# Designing a minibinder against a DUF2170 domain-containing protein

The target is a DUF2170 domain-containing protein from Gammaproteobacteria.

Target sequence: MSLNELAFKLNAHLTDEGTSFDAVLSEEGVLEVICSNNEEFPINIVKTETQLLAITPLFSVAEVQVDKLNELNEELLFISPAIPLSSVGRQGETYILFGAMALNTAFENIVHELEVQAENTVDVLQVVEPLLV

Starting binder sequence: QRSRFDPLTPEEKEVFSPLWKAIRAAVYAGDVALAERIVREYKEAGGSPLVEYRLRRVLAYYASR

Folding the sequences together gives this model.
């Protein structure tokens, strides 16, 4: 399924939980998805040679309290395995939540990933909030 | 007490949703000053500090793209 087809299906979809989507594909090939269950944290979907990757930017290194970066990194490593269908990572100076999917992942599984990732974002941010400025 | 990352209440979402969409539209039109004014006017009108914080995160996200 192309990212164009995915965008069309997402924009027409409503989950059993009542989640809807606002999906826009950029010229650079990044599909930005706003999930109605967490509008504040867009999920960016990219298609690589090997996978479909859903990425939620969380916060930057600049938002971490002075001298708390090592504690933050340790906490994130401890909690990442417990997060369903999502993992914590870092792109440059931006901390992210991400989900990696096979290129042929079915639409209903992509929808499930997005809905769960949007929920996970809140949980992760609540855990690490005491370490942010 | 409430975390700044707690889900917005339905009342807060009613305010937040049209404003973040207006911010996105302003930045995509190349009018970052309008996007900044939207957040500032919300604050000056006595808007919720939590909703203002979330709107500032939206502005920073779209302005950095």
């Amino acid at each position: 399924m192309s990212l164009n087809e995915l965008a069309f299906k997402l924009n027409a979809h409503l989950t059993d939980e009542g989640t809807s989507f606002d999906a826009v594909l950029s010229e650079e090939g990044v599909l930005e998805v706003i999930c109605s269950n967490n509008e504040e944290f867009p999920i960016n979907i990219v298609k690589t040679e090997t996978q479909l990757l859903a990425i939620t930017p969380l916060f930057s290194v600049a938002e971490v309290q002075v001298d708390k970066l090592n504690e933050l990194n340790e906490e994130l490593l401890f909690i990442s395995p417990a997060i369903p269908l999502s993992s914590v990572g870092r792109q440059g100076e931006t901390y992210i939540l991400f989900g990696a999917m096979a290129l042929n992942t079915a639409f209903e599984n992509i929808v499930h990933e997005l809905e769960v990732q949007a929920e996970n974002t809140v949980d992760v941010l609540q855990v690490v909030e005491p370490l942010l400025v | 007490q409430r975390s700044r990352f707690d889900p917005l209440t339905p009342e807060e979402k009613e305010v937040f949703s049209p404003l973040w969409k207006a911010i996105r539209a302003a930045v995509y039109a190349g009018d970052v000053a309008l996007a900044e004014r939207i957040v500032r006017e919300y604050k000056e009108a006595g808007g919720s500090p939590l909703v203002e914080y979330r709107l500032r995160r939206v502005l920073a996200y779209y302005a950095s793209r």

All structures and binding effects here were predicted, not measured, and may be mistaken.

1. Arg57→Gln, in the binder's third helix, was expected to give a much weaker binder than the starting design, the first baseline. The arginine had formed a salt bridge with target Glu63 and a hydrogen bond to the backbone of target Leu58. The variant could not be placed reliably on the target, perhaps because glutamine is shorter and uncharged.

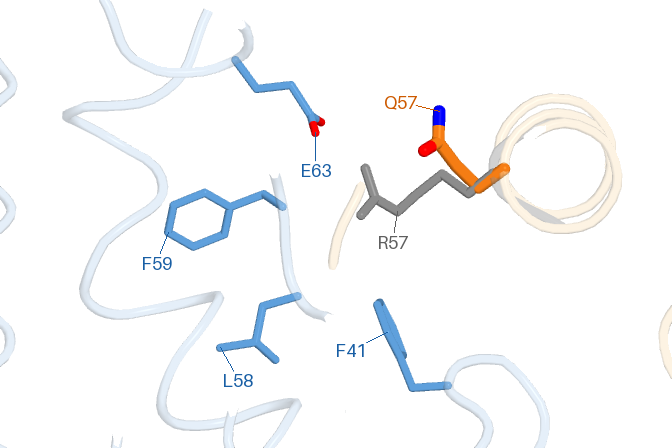
Arg57→Gln near target Phe41, Leu58 and Glu63, with the old side chain gray, the new one orange and target residues blue. These views use one predicted model apiece and draw its polar contacts as dashes; a bond that most other predictions lack is treated as absent in the text.

2. With Arg57→Ile, the expectation was a far weaker binder. Isoleucine's side chain can make neither a salt bridge nor a hydrogen bond, and no dependable binding arrangement emerged. Neither a neutral polar group nor a hydrophobic one seemed able to replace the positive charge.

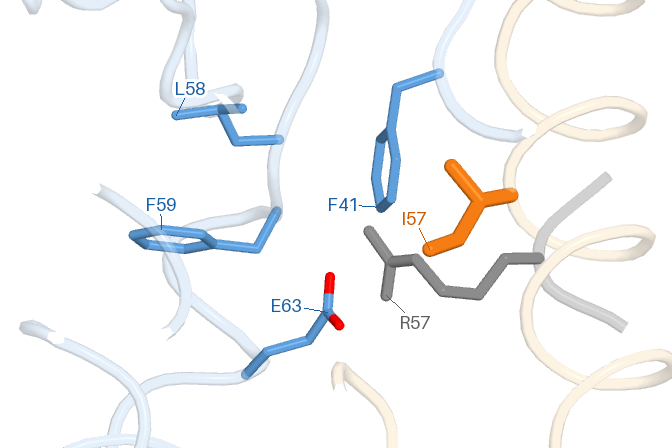
Arg57→Ile beside target Phe41, Leu58, Phe59 and Glu63.

3. Arg24→Asn, in the binder's first helix, was expected to be a weaker binder. Arg24 had formed salt bridges with Asp22 and Glu32 on the target's strands. Asparagine probably lacked the reach and charge for this acidic patch, though the variant's position on the target was uncertain.

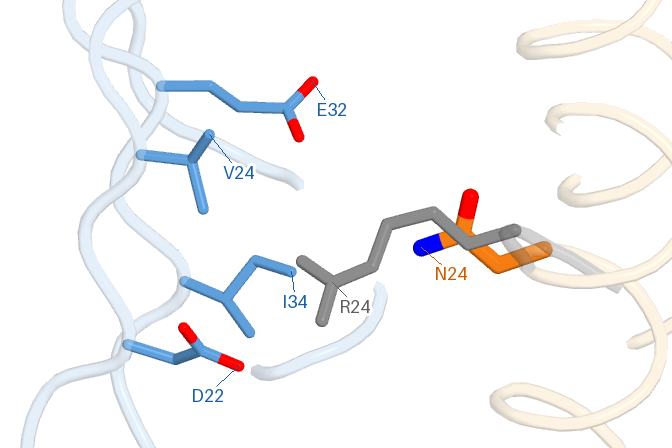
Arg24→Asn with target Asp22, Val24, Glu32 and Ile34.

4. Trp20→Arg, also in the first helix, produced what was expected to be a stronger binder and became the baseline. Tryptophan had rested against target Ile34 and Glu39 and donated a hydrogen bond to the latter. Arginine kept that packing and turned the hydrogen bond into a salt bridge. A long, positive side chain plausibly suited a spot where hydrophobic and acidic groups meet.

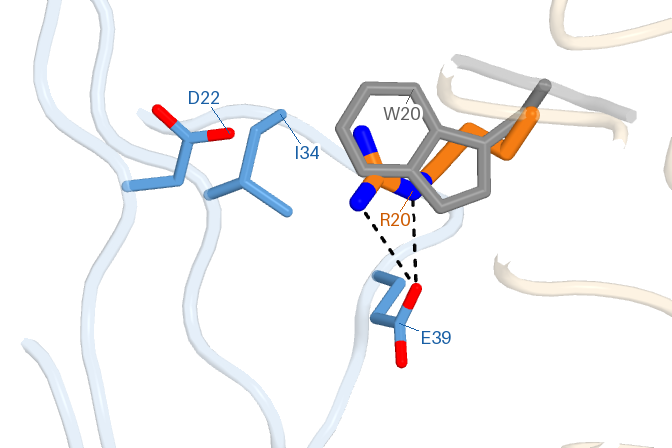
Trp20→Arg with target Asp22, Ile34 and Glu39.

5. Arg24→Leu was expected to make a weaker binder than the new baseline. The salt bridges to target Asp22 and Glu32 disappeared, and leucine found no lasting contact of its own. Farther away, binder Phe5 came off target Phe41. As with asparagine, the likely problem was a short, neutral side chain facing carboxylates.

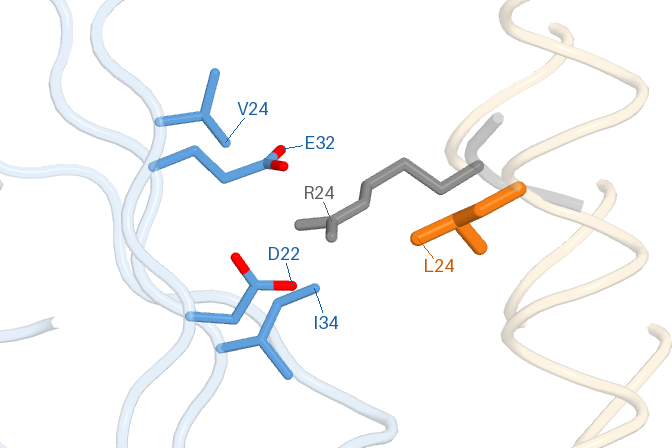
Arg24→Leu near target Asp22, Val24, Glu32 and Ile34.

6. For Phe5→Lys, in the binder's N-terminal loop, a much weaker binder was expected. The ring had nestled among target Phe41, Leu125, Glu129 and Leu132, and without it the complex could not be modelled convincingly. Despite the glutamate, this patch is mostly hydrophobic and probably a poor home for a charged amine.

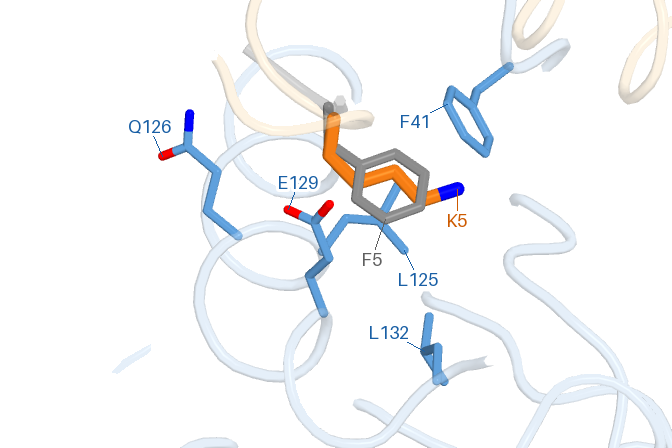
Phe5→Lys among target Phe41, Leu125, Glu129 and Leu132.

7. Ser3→Arg and Asp6→Glu in the N-terminal loop, combined with Val58→Ala in the third helix, were expected to yield a weaker binder. Hydrogen bonds from Ser3 to target Glu129 and from Asp6 to target Gln126 faded to glancing contacts, and alanine lost the valine's light touch on target Glu40. Binder Arg4 gained contacts with target Leu132, but binder Arg20 stopped packing against target Glu39, and binder Tyr28 lost a hydrogen bond to target Glu32. No single mutation could be blamed.

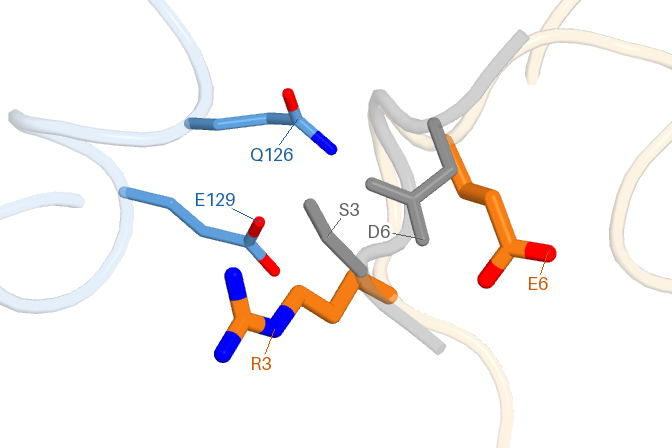
Ser3→Arg and Asp6→Glu beside target Gln126 and Glu129.

8. The first-helix mutation Phe16→Trp was expected to be a far weaker binder. Tryptophan lay against target Glu39 and Glu40, just as phenylalanine had. However, binder Arg20, a helical turn away, lost its packing and salt bridge with Glu39, so the larger ring may have crowded its neighbour.

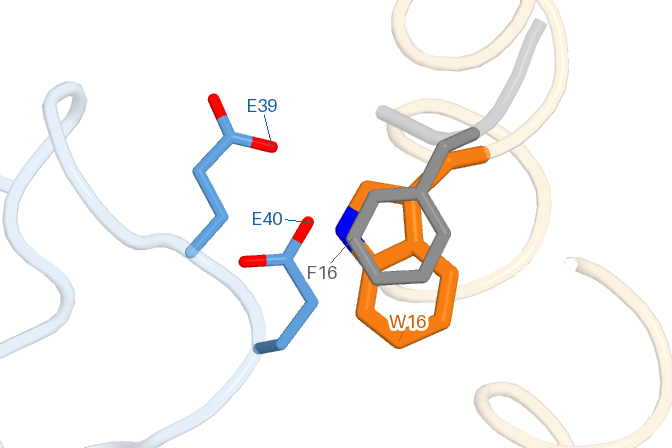
Phe16→Trp against target Glu39 and Glu40.

9. Arg54→Lys, in the third helix, was expected to be a stronger binder and was carried forward. Lysine preserved the arginine's packing and salt bridge with target Glu40. Elsewhere, binder Arg20 traded its salt bridge with target Glu39 for a hydrogen bond to that residue's backbone, and binder Arg4 stopped packing against target Glu129. These shifts did not clearly explain the gain.

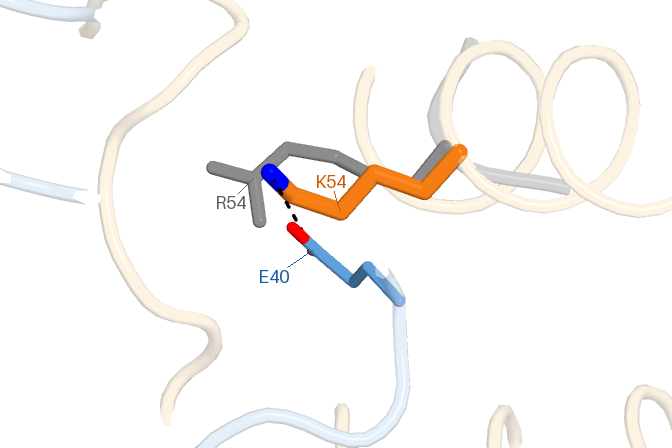
Arg54→Lys beside target Glu40.

10. Together, Arg20→Tyr, Arg57→Leu and Tyr61→His made what was expected to be a much weaker binder, with no trustworthy placement on the target. In the baseline, Arg20 had engaged target Ile34 and Glu39, and Arg57 had reached target Leu58 and Glu63. Tyr61, in the third helix, had covered target Pro42 and hydrogen-bonded to target Asn44. Losing Arg57 might have been enough, judging by the earlier trials, but the effects could not be separated.

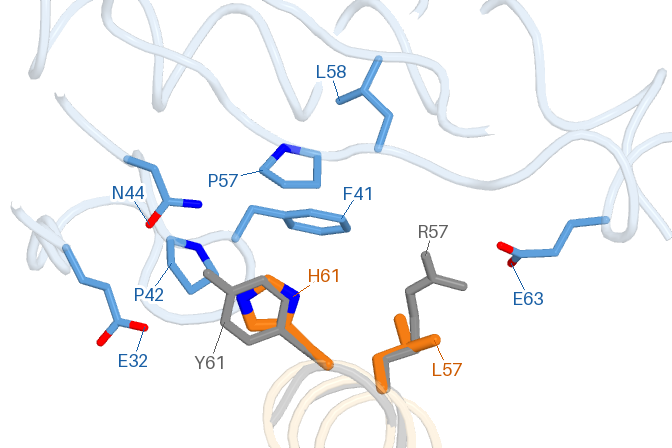
Tyr61→His and Arg57→Leu, overlaid on the earlier design's pose, with target Pro42, Asn44, Leu58 and Glu63.

11. A far weaker binder was expected from Val58→Tyr. Valine had only grazed target Glu40, whereas tyrosine packed against target Ile34 and Pro42. Binder Tyr61 picked up target Pro57, and binder Arg20 exchanged its hydrogen bond to the target backbone for salt bridges with target Asp22 and Glu39. The added contacts did not account for the loss, though the bulky ring may have disturbed how the helices sat.

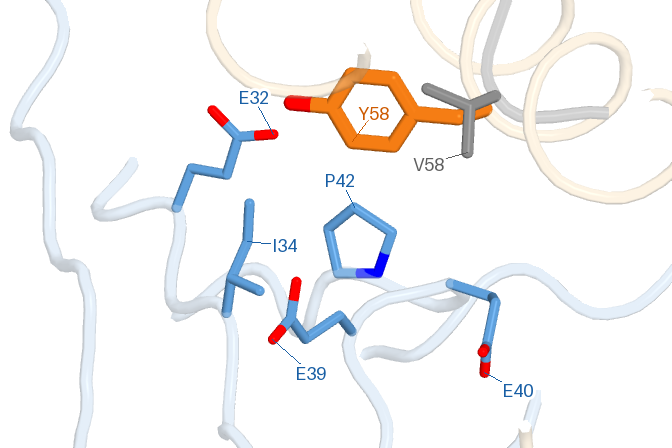
Val58→Tyr near target Ile34, Glu39, Glu40 and Pro42.

12. The variant carrying Ser3→His, Arg57→His and Tyr61→Ile was expected to be a much weaker binder. His3 gave up the serine's hydrogen bond to target Glu129. His57 leaned on target Glu40 and Phe41 without the arginine's bonds to target Leu58 and Glu63. Ile61 only brushed target Glu40 and Pro42 and could not hydrogen-bond to target Asn44. The result fitted a need for charge at binder position 57, though the other mutations may have contributed.

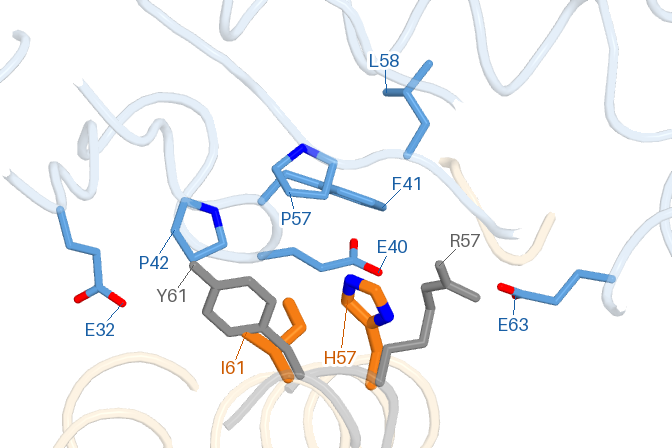
Arg57→His and Tyr61→Ile with target Glu40, Phe41, Pro42 and Glu63.

13. Ser3→Thr, Phe5→Met and the first-helix mutation Lys13→Leu were expected to give a weaker binder. Threonine touched target Glu129 without the serine's hydrogen bond, and leucine lost the lysine's marginal contact with target Ser36. Methionine still packed against target Leu125 and Glu129 but no longer met Leu132. Poorer filling of that hydrophobic patch was one possible cause, though it was not isolated.

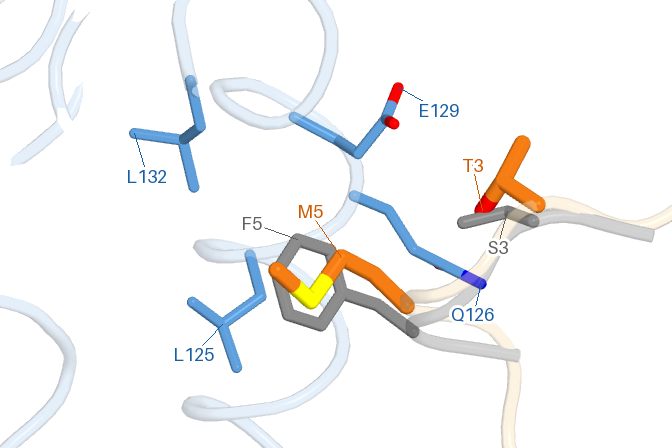
Phe5→Met and Ser3→Thr with target Leu125, Glu129 and Leu132.

14. On its own, Ser3→Arg was expected to be a stronger binder, and it became the baseline. Arginine lost the serine's hydrogen bond to target Glu129 and made no persistent contact. However, binder Arg4 now packed against Glu129 and hydrogen-bonded to the backbone of target Leu132, while binder Arg24 gained a hydrogen bond to the backbone of target Asp22. The benefit may have come from a reseated loop or extra positive charge near an acidic surface. This cast suspicion on the other mutations in trial 7, although the baseline had since changed.

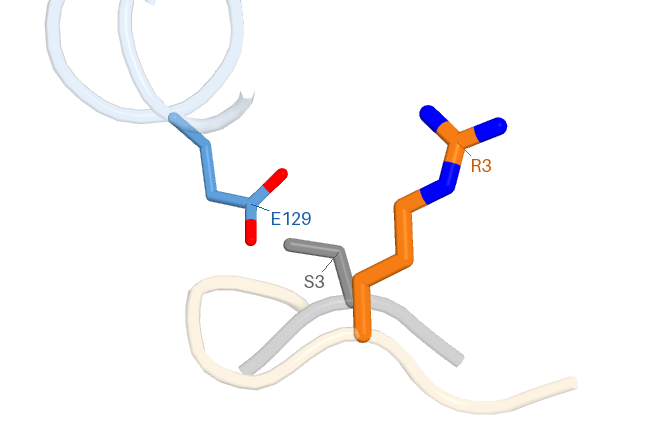
Ser3→Arg near target Glu129.

15. Arg57→Phe was expected to make a far weaker binder. In this baseline, the arginine formed salt bridges with target Glu40 and Glu63 and a hydrogen bond to the backbone of target Leu58. An aromatic ring could supply none of these, and the variant's binding arrangement was uncertain.

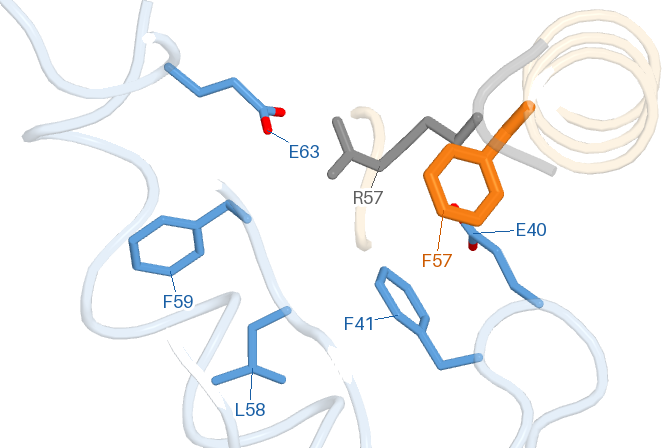
Arg57→Phe among target Glu40, Phe41, Leu58 and Glu63.

16. Pro7→Ala, in the N-terminal loop, was expected to bind about as well as the baseline and was not kept. Proline's faint contact with target Gln126 vanished, while binder Phe5 gained a backbone hydrogen bond to that residue. The proline ring appeared to contribute little.

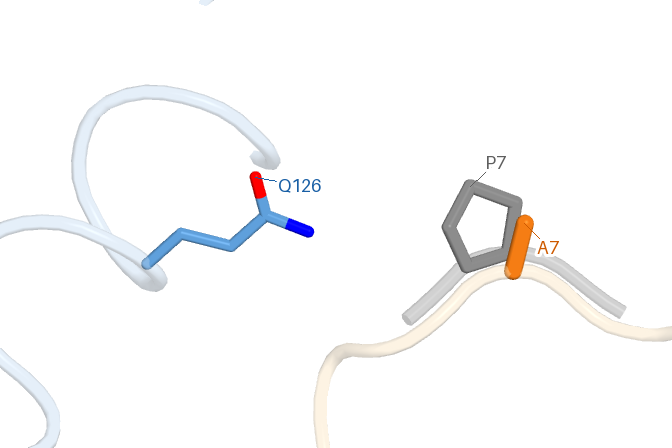
Pro7→Ala beside target Gln126.

17. Val15→Ala in the first helix, with Tyr53→Leu and Arg56→Ala in the third, was expected to be a stronger binder, and all were kept. None of these positions held a lasting target contact before or after. Binder Arg57 and Val58 settled against target Glu40, while hydrogen bonds were lost from binder Arg4, Arg57 and Tyr61 to target Leu132, Leu58 and Glu32, respectively. The effect was presumably indirect, perhaps through helix stability or packing, and could not be assigned to one mutation.

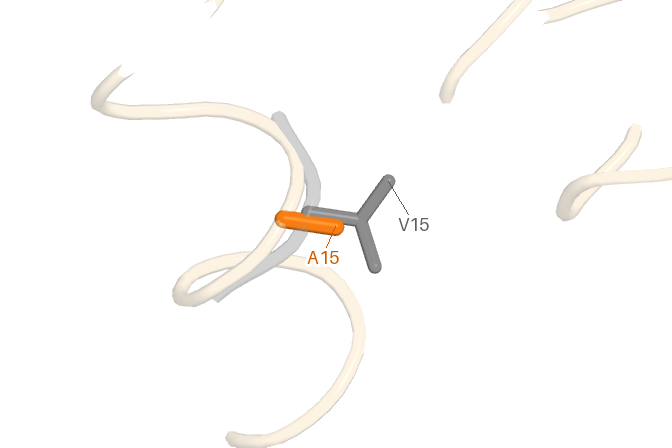
Val15→Ala, with no target residue close enough to be drawn.

The best design overall carried Ser3→Arg, Val15→Ala, Trp20→Arg, Tyr53→Leu, Arg54→Lys and Arg56→Ala. Its interface was modelled with confidence, and it was expected to be a much stronger binder than the starting design.

Final binder sequence: QRRRFDPLTPEEKEAFSPLRKAIRAAVYAGDVALAERIVREYKEAGGSPLVELKLARVLAYYASR

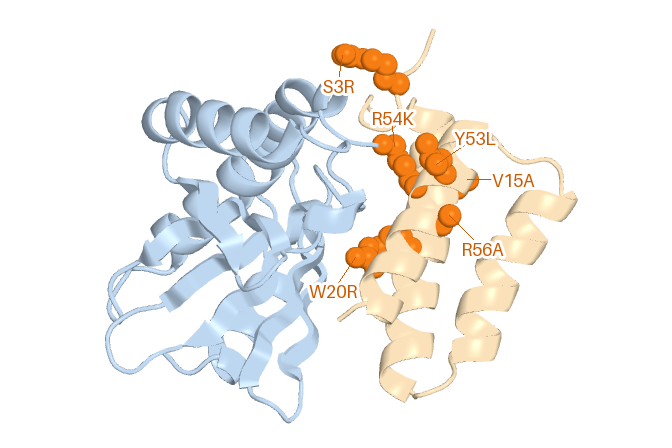
The final complex, with the target pale blue, the binder pale orange and side chains that differ from the start as orange spheres.

Against this acidic target, the predictions favored long, positive side chains. Binder position 57 preferred arginine, which ended against target Glu40 and Phe41, and position 24 preferred arginine facing target Asp22 and Glu32. Arginine beat tryptophan at position 20, over target Ile34 and Glu39, and lysine beat arginine at position 54, beside target Glu40. Arginine also helped at position 3, without a steady contact.

Aromatic residues carried much of the remaining interface. Phenylalanine was favored at binder position 5, against target Phe41, Leu125 and Leu132, and at position 16, against target Glu39 and Glu40. Binder Tyr61 covered target Pro42 and Pro57 and hydrogen-bonded to Asn44, but was never mutated alone. Binder Tyr28, Tyr62 and Arg65 around target Glu32, and binder Arg4 at target Glu129, went untested.

The predictions argued against neutral replacements at binder positions 24 and 57, lysine at position 5, and bulkier side chains at positions 16 and 58, even when the extra bulk added contacts.